Recognition of a TrkA-C domain protein by an antibody Fv

An aspartate, set in a loop between a histidine and a serine, offered its negative charge to both chains of an antibody Fv. It belonged to the target of this study, a TrkA-C domain-containing protein from Prevotellaceae, whose sequence here may represent just one domain. The structures and binding effects that follow, however credible, were computed and not measured.

Target sequence: MSSSWFIVLGEMSVLFICLYWYLQHNHERKFAVVIEHDSIEGLTLGKVEELISRRFVVREIRLADSSNCIVHPDDDTVLHHGDHLLIQARPHEIEPIIAFLGQRENTTK

Starting Fv: VH: QVQLQQPGAELVKPGASVRLSCKASGYTFTSYFMYWVRQRPGQGLQSIGGILPRSGSTNFNERFKTKATLTVDKSSSIAYLQLNSLTSEDSAVYYCTRVGGYESPGALDYWGQGTLVTVSA VL: DIQMTQTTSSLSASLGDRVTISCRASQDVLNLLNWYQQKPDGTVKLLIYYSTNLASGVSSRFSGSGSGTDYSLTIKNLEQEDIATYFCQQNFELTRTFGGGTKLEIK

Folding the sequences together gives this model.
Amino acid sequence: MSSSWFIVLGEMSVLFICLYWYLQHNHERKFAVVIEHDSIEGLTLGKVEELISRRFVVREIRLADSSNCIVHPDDDTVLHHGDHLLIQARPHEIEPIIAFLGQRENTTK
Amino acid sequence: QVQLQQPGAELVKPGASVRLSCKASGYTFTSYFMYWVRQRPGQGLQSIGGILPRSGSTNFNERFKTKATLTVDKSSSIAYLQLNSLTSEDSAVYYCTRVGGYESPGALDYWGQGTLVTVSA
Amino acid sequence: DIQMTQTTSSLSASLGDRVTISCRASQDVLNLLNWYQQKPDGTVKLLIYYSTNLASGVSSRFSGSGSGTDYSLTIKNLEQEDIATYFCQQNFELTRTFGGGTKLEIK
């Protein structure tokens, strides 16, 4: 094997390590939040996204005052204190979203 | 016009409880969180917590979870802050204030005049 | 809790001056930052919400700026009525926290 071949193999390994780290760092996570921040009461989902300058996917909302769920809610959906949101976001976005919305629910199953 | 009316002063003894009132008018009382903030003499503002009159749901600054109780009377549009086991360190001005809706989300947009609570033997 | 720091506790300026009051958060508050005016008689009112938005009925002499951890309130053309203590307050976390306040006096 030539020394050029070892150099190319080393560069390919670094590229794979960087790609792996990038994919792991940016892989979306699902988590649940109970709306507890009083600022959110009566706002739409779109308004909340505007306030924290984040777009995030809400997969479903379990309403505080009923057993009903809204699946794939749109941006016009009004949020209320005590609603349970199932959210999908990238790892670095999770902390600001939880801090603003309320309390993370330990519903990992 | 939004108004929050509070009594001007309360004099209480150490160890006692007091219930402060905040009468709201000029808006739909049940739709907005009512929030409470205190200011000790010569000090800044400190959050206590809030209550949503529609549901009675509360959130509290951790430091006040055992000191304070928040309630409302929806029919008369009055919010109450009850302070328990008072000490001289609880002597302060206590403000009620409204958490803003869609147009000023989360900001404390209207304030009462404050109630001066004096705890002395 | 997020700590809000106003390093200047008091500030003197002349009528007609422009002053800037600074506020620093211990972490990014995503522009969820409000400014309040407390007059000497204890009355409090909202001046600025969401870092830059002027509250209803507030003079356009007030403006807010900043992002991330660093925020400022600017008062142009100072008037006698501007004698007050000014507080910043973060609205990002559930527990609202206030800066220590900046007392403005007119020379």

Residues are numbered sequentially along each chain, not by an antibody scheme. Binder residues are marked heavy or light, and unmarked ones belong to the target.

In the starting model the aspartate, D38, formed a salt bridge with light R96, accepted a hydrogen bond from heavy N59 and lay against heavy F33. Nearby, E41 paired with heavy R54, while the backbone of light CDR-L3 hydrogen-bonded to H37. The site continued over a more hydrophobic surface formed by L43, L51, I52, P96, A99 and F100. Each mutant was made from, and compared with, the current lead, which at first was the starting Fv.

1. Heavy L52→Y + heavy A107→G gave a poorer predicted binder and was set aside. In CDR-H2, the leucine had rested against E41; the tyrosine kept that contact, hydrogen-bonded to E41 and reached H81. Position 107, in CDR-H3, made no lasting contact in either form. Elsewhere, heavy N59 lost its bond to the E36 backbone, light L32 left L51, and light L30 shifted from I52 toward P96. The larger ring may have displaced the Fv, or glycine may have loosened its loop, but the two effects could not be separated.

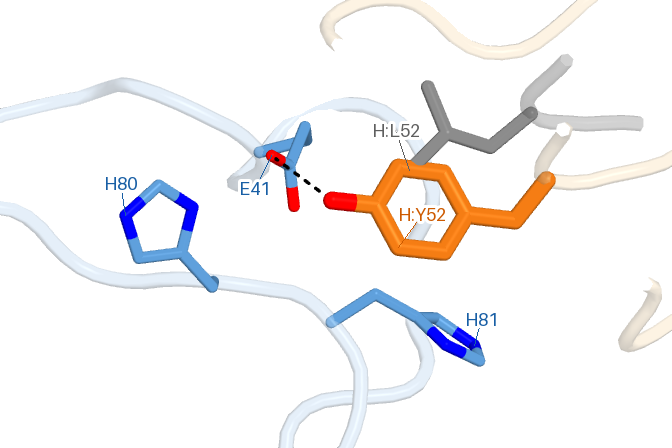
Heavy L52→Y beside E41, H80 and H81, with the old side chain in gray, the new one in orange and target residues in blue. The close-ups each come from a single predicted structure, whose polar contacts are dashed; the discussion ignores those that don't recur across predictions.

2. Light F92→L left predicted binding essentially unchanged, and the lead kept its phenylalanine. This CDR-L3 side chain had covered P96, A99 and F100. Leucine no longer reached P96 but retained the other contacts, along with the backbone hydrogen bond to H37. Although heavy N59 again lost E36 and light L32 lost L51, a smaller aliphatic group seemed adequate for this nonpolar patch.

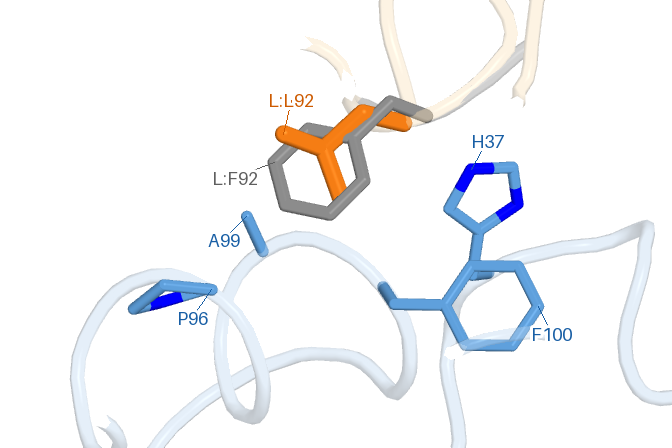
Light F92→L with H37, P96, A99 and F100.

3. Heavy F33→L + light R96→S was expected to hurt severely and was dropped. The CDR-H1 phenylalanine had lain across D38, E41 and H81, and the CDR-L3 arginine had engaged both D38 and S39. The mutant could not be placed reliably on the target, so its contacts were unknown. The pair probably deprived D38 of its counter-charge and its aromatic cover at once.

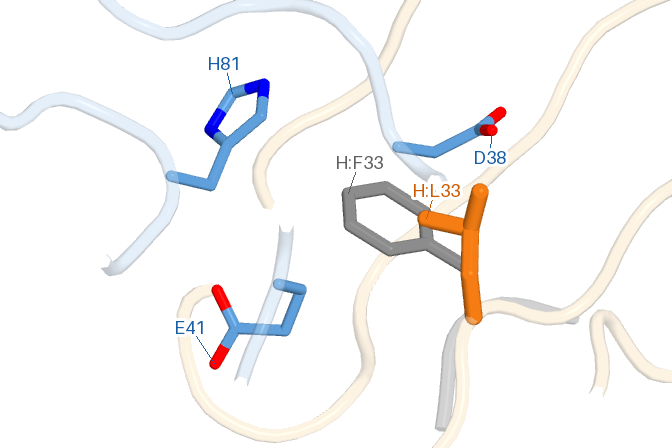
Heavy F33→L, laid onto the lead's pose, near D38, E41 and H81.

4. With heavy Y102→Q + heavy S104→T, the Fv became a better predicted binder, and this mutant took over as the current lead. In CDR-H3, the tyrosine had leaned on L43 and K47. Glutamine stayed against K47 and hydrogen-bonded to both the side chain and backbone of T44, a job suited to a flexible amide that can donate and accept. Heavy P105 also gained K47, while light L30 lost I52. Position 104 had no persistent target contact before or after, so the glutamine was the likelier source of the gain, though it was never tested alone.

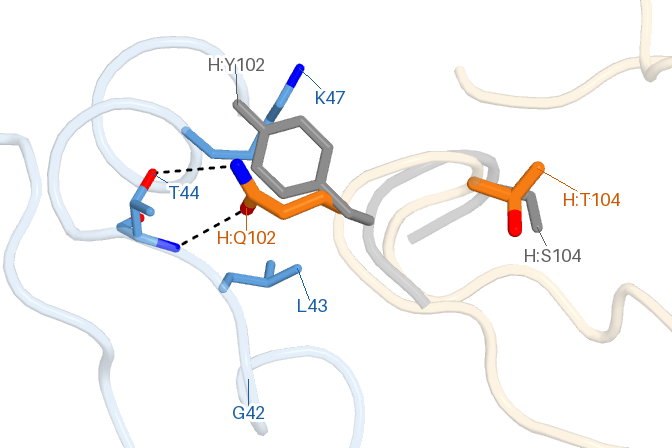
Heavy Y102→Q + heavy S104→T with G42, L43, T44 and K47.

5. Heavy F33→S + light R96→Y produced a far poorer predicted binder, and the lead stood. Serine hydrogen-bonded to D38 but did not reach E41 or H81 as the ring had. Tyrosine preserved the bond to S39 but could not supply the salt bridge to D38. The backbones of light N91 and light F92 also let go of H37, and new bonds from light N91 to S39 and heavy S57 to H81 did not make up the difference. Neutral hydrogen bonds were apparently a poor exchange for the ring and charge together.

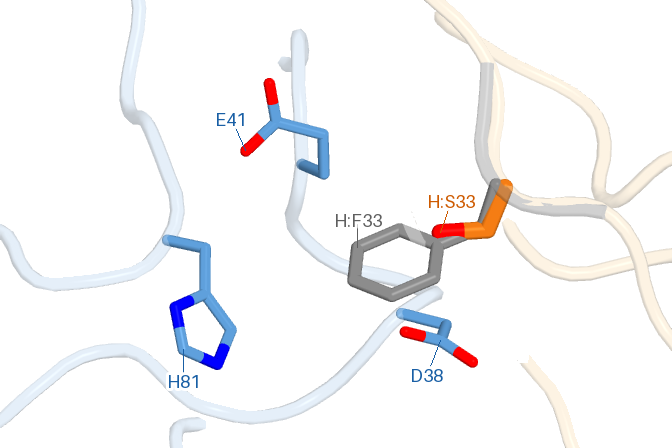
Heavy F33→S with D38, E41 and H81.

6. Heavy F33→N + light Y50→E was also expected to hurt greatly and was not kept. No trustworthy bound arrangement emerged, even with light R96 intact. Asparagine offered less surface than the ring that had spanned D38, E41 and H81. In CDR-L2, the tyrosine had touched L51 and hydrogen-bonded to its backbone; a glutamate could not donate that bond and might have been repelled by the target's nearby E50. Either substitution could have been responsible.

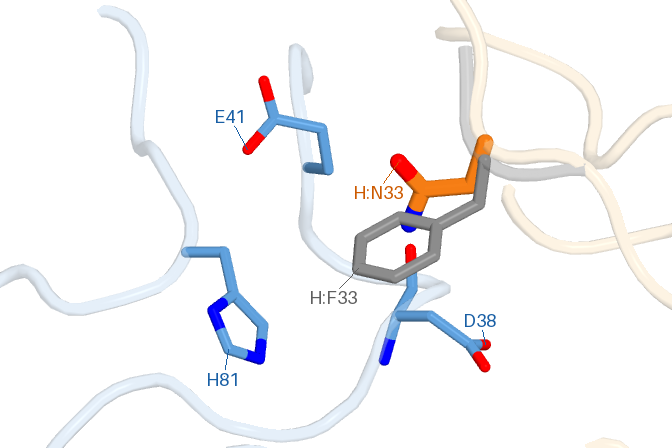
Heavy F33→N, superimposed on the lead's pose, with D38, E41 and H81.

7. For heavy F33→D + light L30→G, predicted binding fell sharply, so the lead was unchanged. Again the model found no dependable placement. Light L30, in CDR-L1, had only grazed L51, I52 and R54, whereas heavy F33 sat against the acidic D38 and E41. Repulsion of a new carboxylate there seemed the likelier cause, although glycine might also have unsettled CDR-L1.

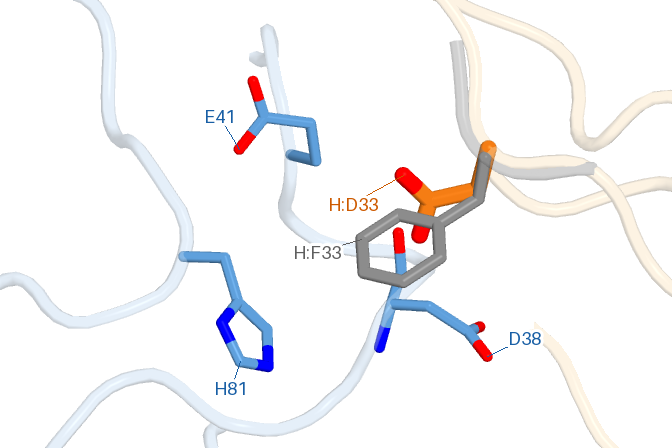
Heavy F33→D, placed in the lead's pose, next to D38, E41 and H81.

8. Light L32→F made no clear difference to predicted binding and was not adopted. The CDR-L1 leucine had contacted L51 and F100, and phenylalanine met the same residues, while heavy V99 slipped away from D38. This hydrophobic spot evidently had room for a ring without rewarding it.

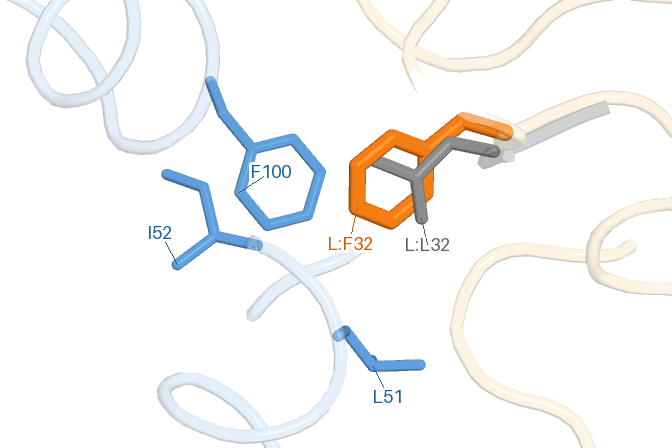
Light L32→F with L51, I52 and F100.

9. Heavy Y35→M + light R96→G yielded a much poorer predicted binder and was discarded. Position 35, in CDR-H1, only brushed D38 as either tyrosine or methionine. Glycine at light 96 gave up the salt bridge to D38 and the hydrogen bond to S39, and light F92 lost F100. With heavy F33 still present, this mutant pointed more directly to the arginine, though a structural role for heavy Y35 could not be excluded.

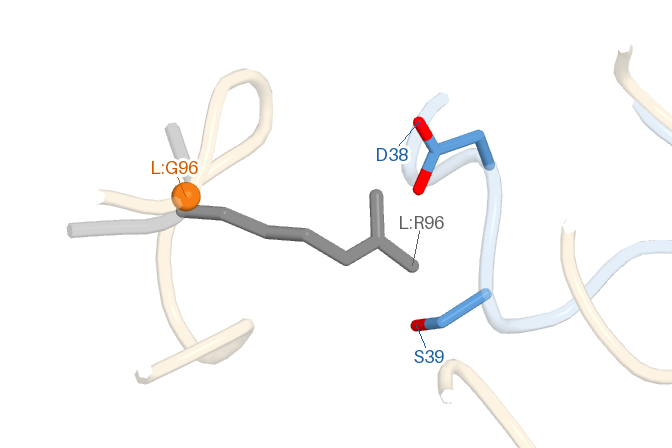
Light R96→G with D38 and S39.

10. Light L94→F was neutral for predicted binding, and the leucine stayed. It had touched E36 and H37 from CDR-L3, whereas phenylalanine touched only H37; heavy V99 also lost D38. Extra hydrophobic bulk seemed to offer little beside these polar residues.

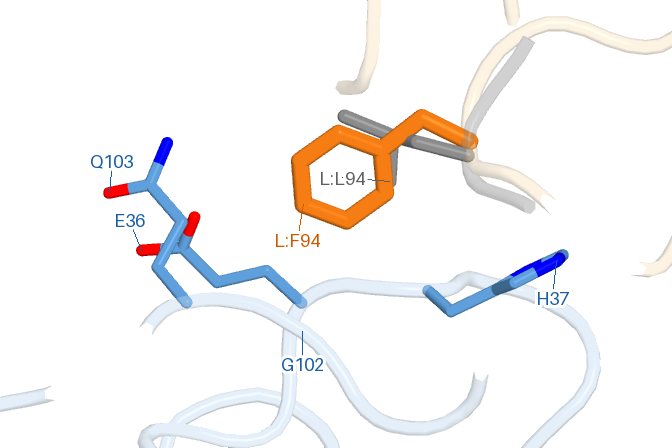
Light L94→F with E36, H37, G102 and Q103.

11. Light N91→I was expected to help, and the mutant became the current lead. The CDR-L3 asparagine had hydrogen-bonded to S39, and its backbone to H37. Isoleucine kept only the backbone bond, so the contacts did not explain the gain. A branched, nonpolar side chain may have steadied the loop or cost less to bury. In any case, this side-chain bond to S39 proved dispensable in the model.

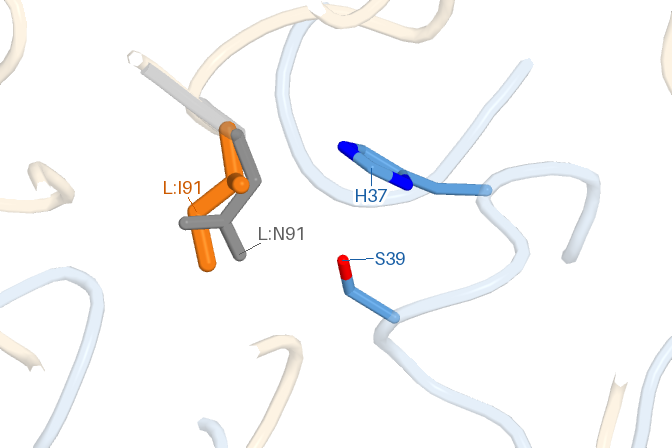
Light N91→I with H37 and S39.

12. Light L32→F, made on the new lead, bound about as well by prediction and was not taken up. Here leucine touched only F100, while phenylalanine extended to L51 and I52 as well, and heavy R54 came against H80. Broader contact did not by itself bring a better result.

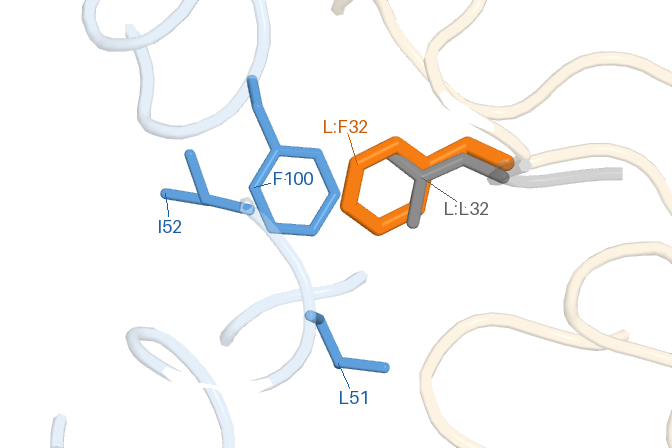
Light L32→F among L51, I52 and F100.

13. Heavy L52→Y + light R96→H was expected to hurt badly and was rejected. The leucine had lain against E41 and the arginine against D38 and S39, but the mutant gave no reliable complex to inspect. Histidine, shorter and mostly uncharged at neutral pH, was unlikely to sustain the salt bridge. The tyrosine, also present in the poorer mutant 1, may have added to the loss.

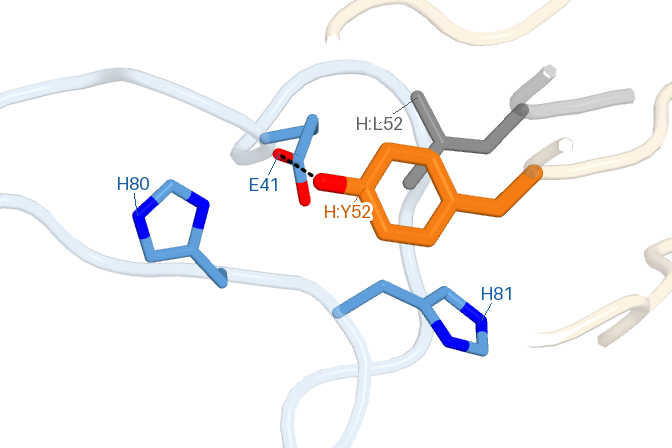
Heavy L52→Y near E41, H80 and H81.

14. Heavy N59→E + light Y50→Q + light L94→N left predicted binding about level, and none was retained. In CDR-H2, glutamate lost the asparagine's hydrogen bonds to D38 and the E36 backbone; it bonded to H81 instead but brought a like charge close to E36. Glutamine at light 50 still touched L51 but lacked the tyrosine's bonds to the E50 and L51 backbone. Asparagine at light 94, where leucine had simply lain against H37, added bonds to H37 and the E36 and D38 backbone. Gains and losses may have cancelled.

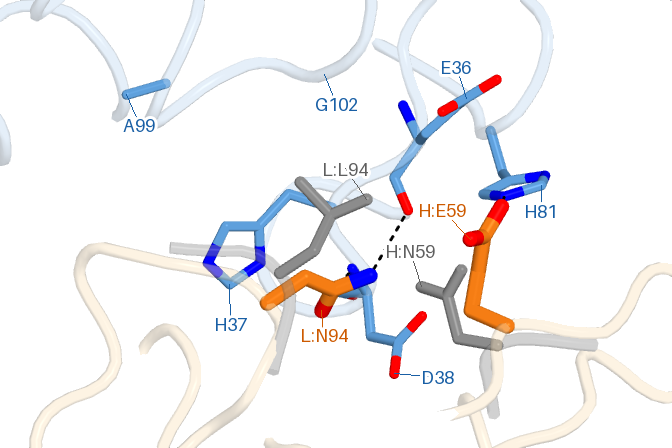
Heavy N59→E + light L94→N with E36, H37, D38 and H81.

15. Light L30→E + light L32→F + light T95→P gave a better predicted binder, and all three were kept. The leucine at light 30 had merely touched R54; glutamate formed a salt bridge with it and a hydrogen bond to S53. Light F32 added L51 and I52 to the existing F100 contact. Position 95 had no consistent target contact either way, but proline may have stiffened CDR-L3, where light F92 traded packing against F100 for a backbone-to-backbone bond with it and light E93 reached A99. Since light L32→F alone had been neutral, the new charge pair was an attractive explanation, but the proline or the combination could equally have mattered.

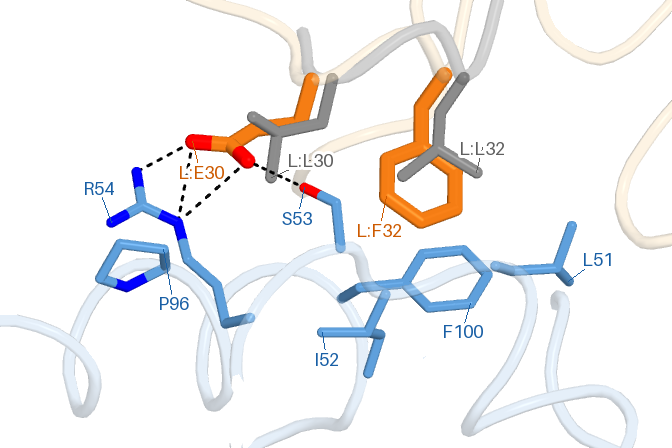
Light L30→E + light L32→F with L51, I52, S53, R54 and F100.

This last mutant was the best design overall, a far better predicted binder than the starting Fv, with a confidently modelled interface. It carried heavy Y102→Q + heavy S104→T + light L30→E + light L32→F + light N91→I + light T95→P.

Final Fv: VH: QVQLQQPGAELVKPGASVRLSCKASGYTFTSYFMYWVRQRPGQGLQSIGGILPRSGSTNFNERFKTKATLTVDKSSSIAYLQLNSLTSEDSAVYYCTRVGGQETPGALDYWGQGTLVTVSA VL: DIQMTQTTSSLSASLGDRVTISCRASQDVENFLNWYQQKPDGTVKLLIYYSTNLASGVSSRFSGSGSGTDYSLTIKNLEQEDIATYFCQQIFELPRTFGGGTKLEIK

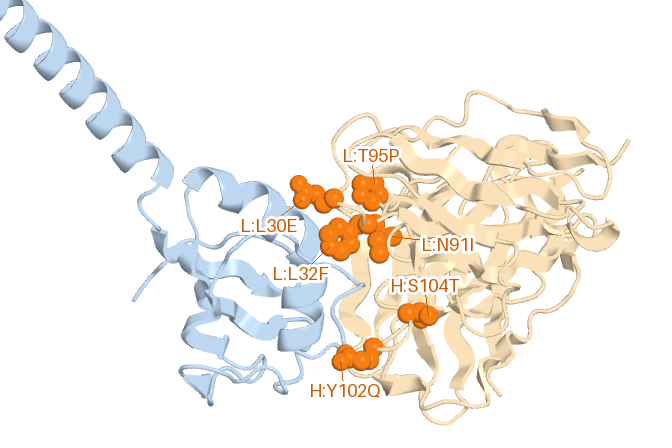
The whole final complex, with the target in pale blue, the binder in pale orange and side chains that differ from the start as orange spheres.

Against this target, the predictions favored arginine at light 96 to meet D38 and S39, and phenylalanine at heavy 33 to cover D38, E41 and H81. Every mutant that replaced either fared far worse, although each carried a second substitution. Around this centre, the best design kept heavy R54 paired with E41, heavy N59 bonded to D38 and the CDR-L3 backbone bonded to H37. The surface formed by L43, L51, I52, A99 and F100 was met by nonpolar groups, including heavy P105 and either leucine or phenylalanine at light 32 and light 92.

The predictions also favored isoleucine over asparagine at light 91 and, within combined substitutions, an amide at heavy 102 facing T44 and a carboxylate at light 30 facing S53 and R54. They argued against leaving D38 without its counter-charge, against a smaller, polar or acidic residue at heavy 33 and, less firmly, against tyrosine at heavy 52. Added bulk or extra hydrogen bonds were no guarantee of better predicted binding.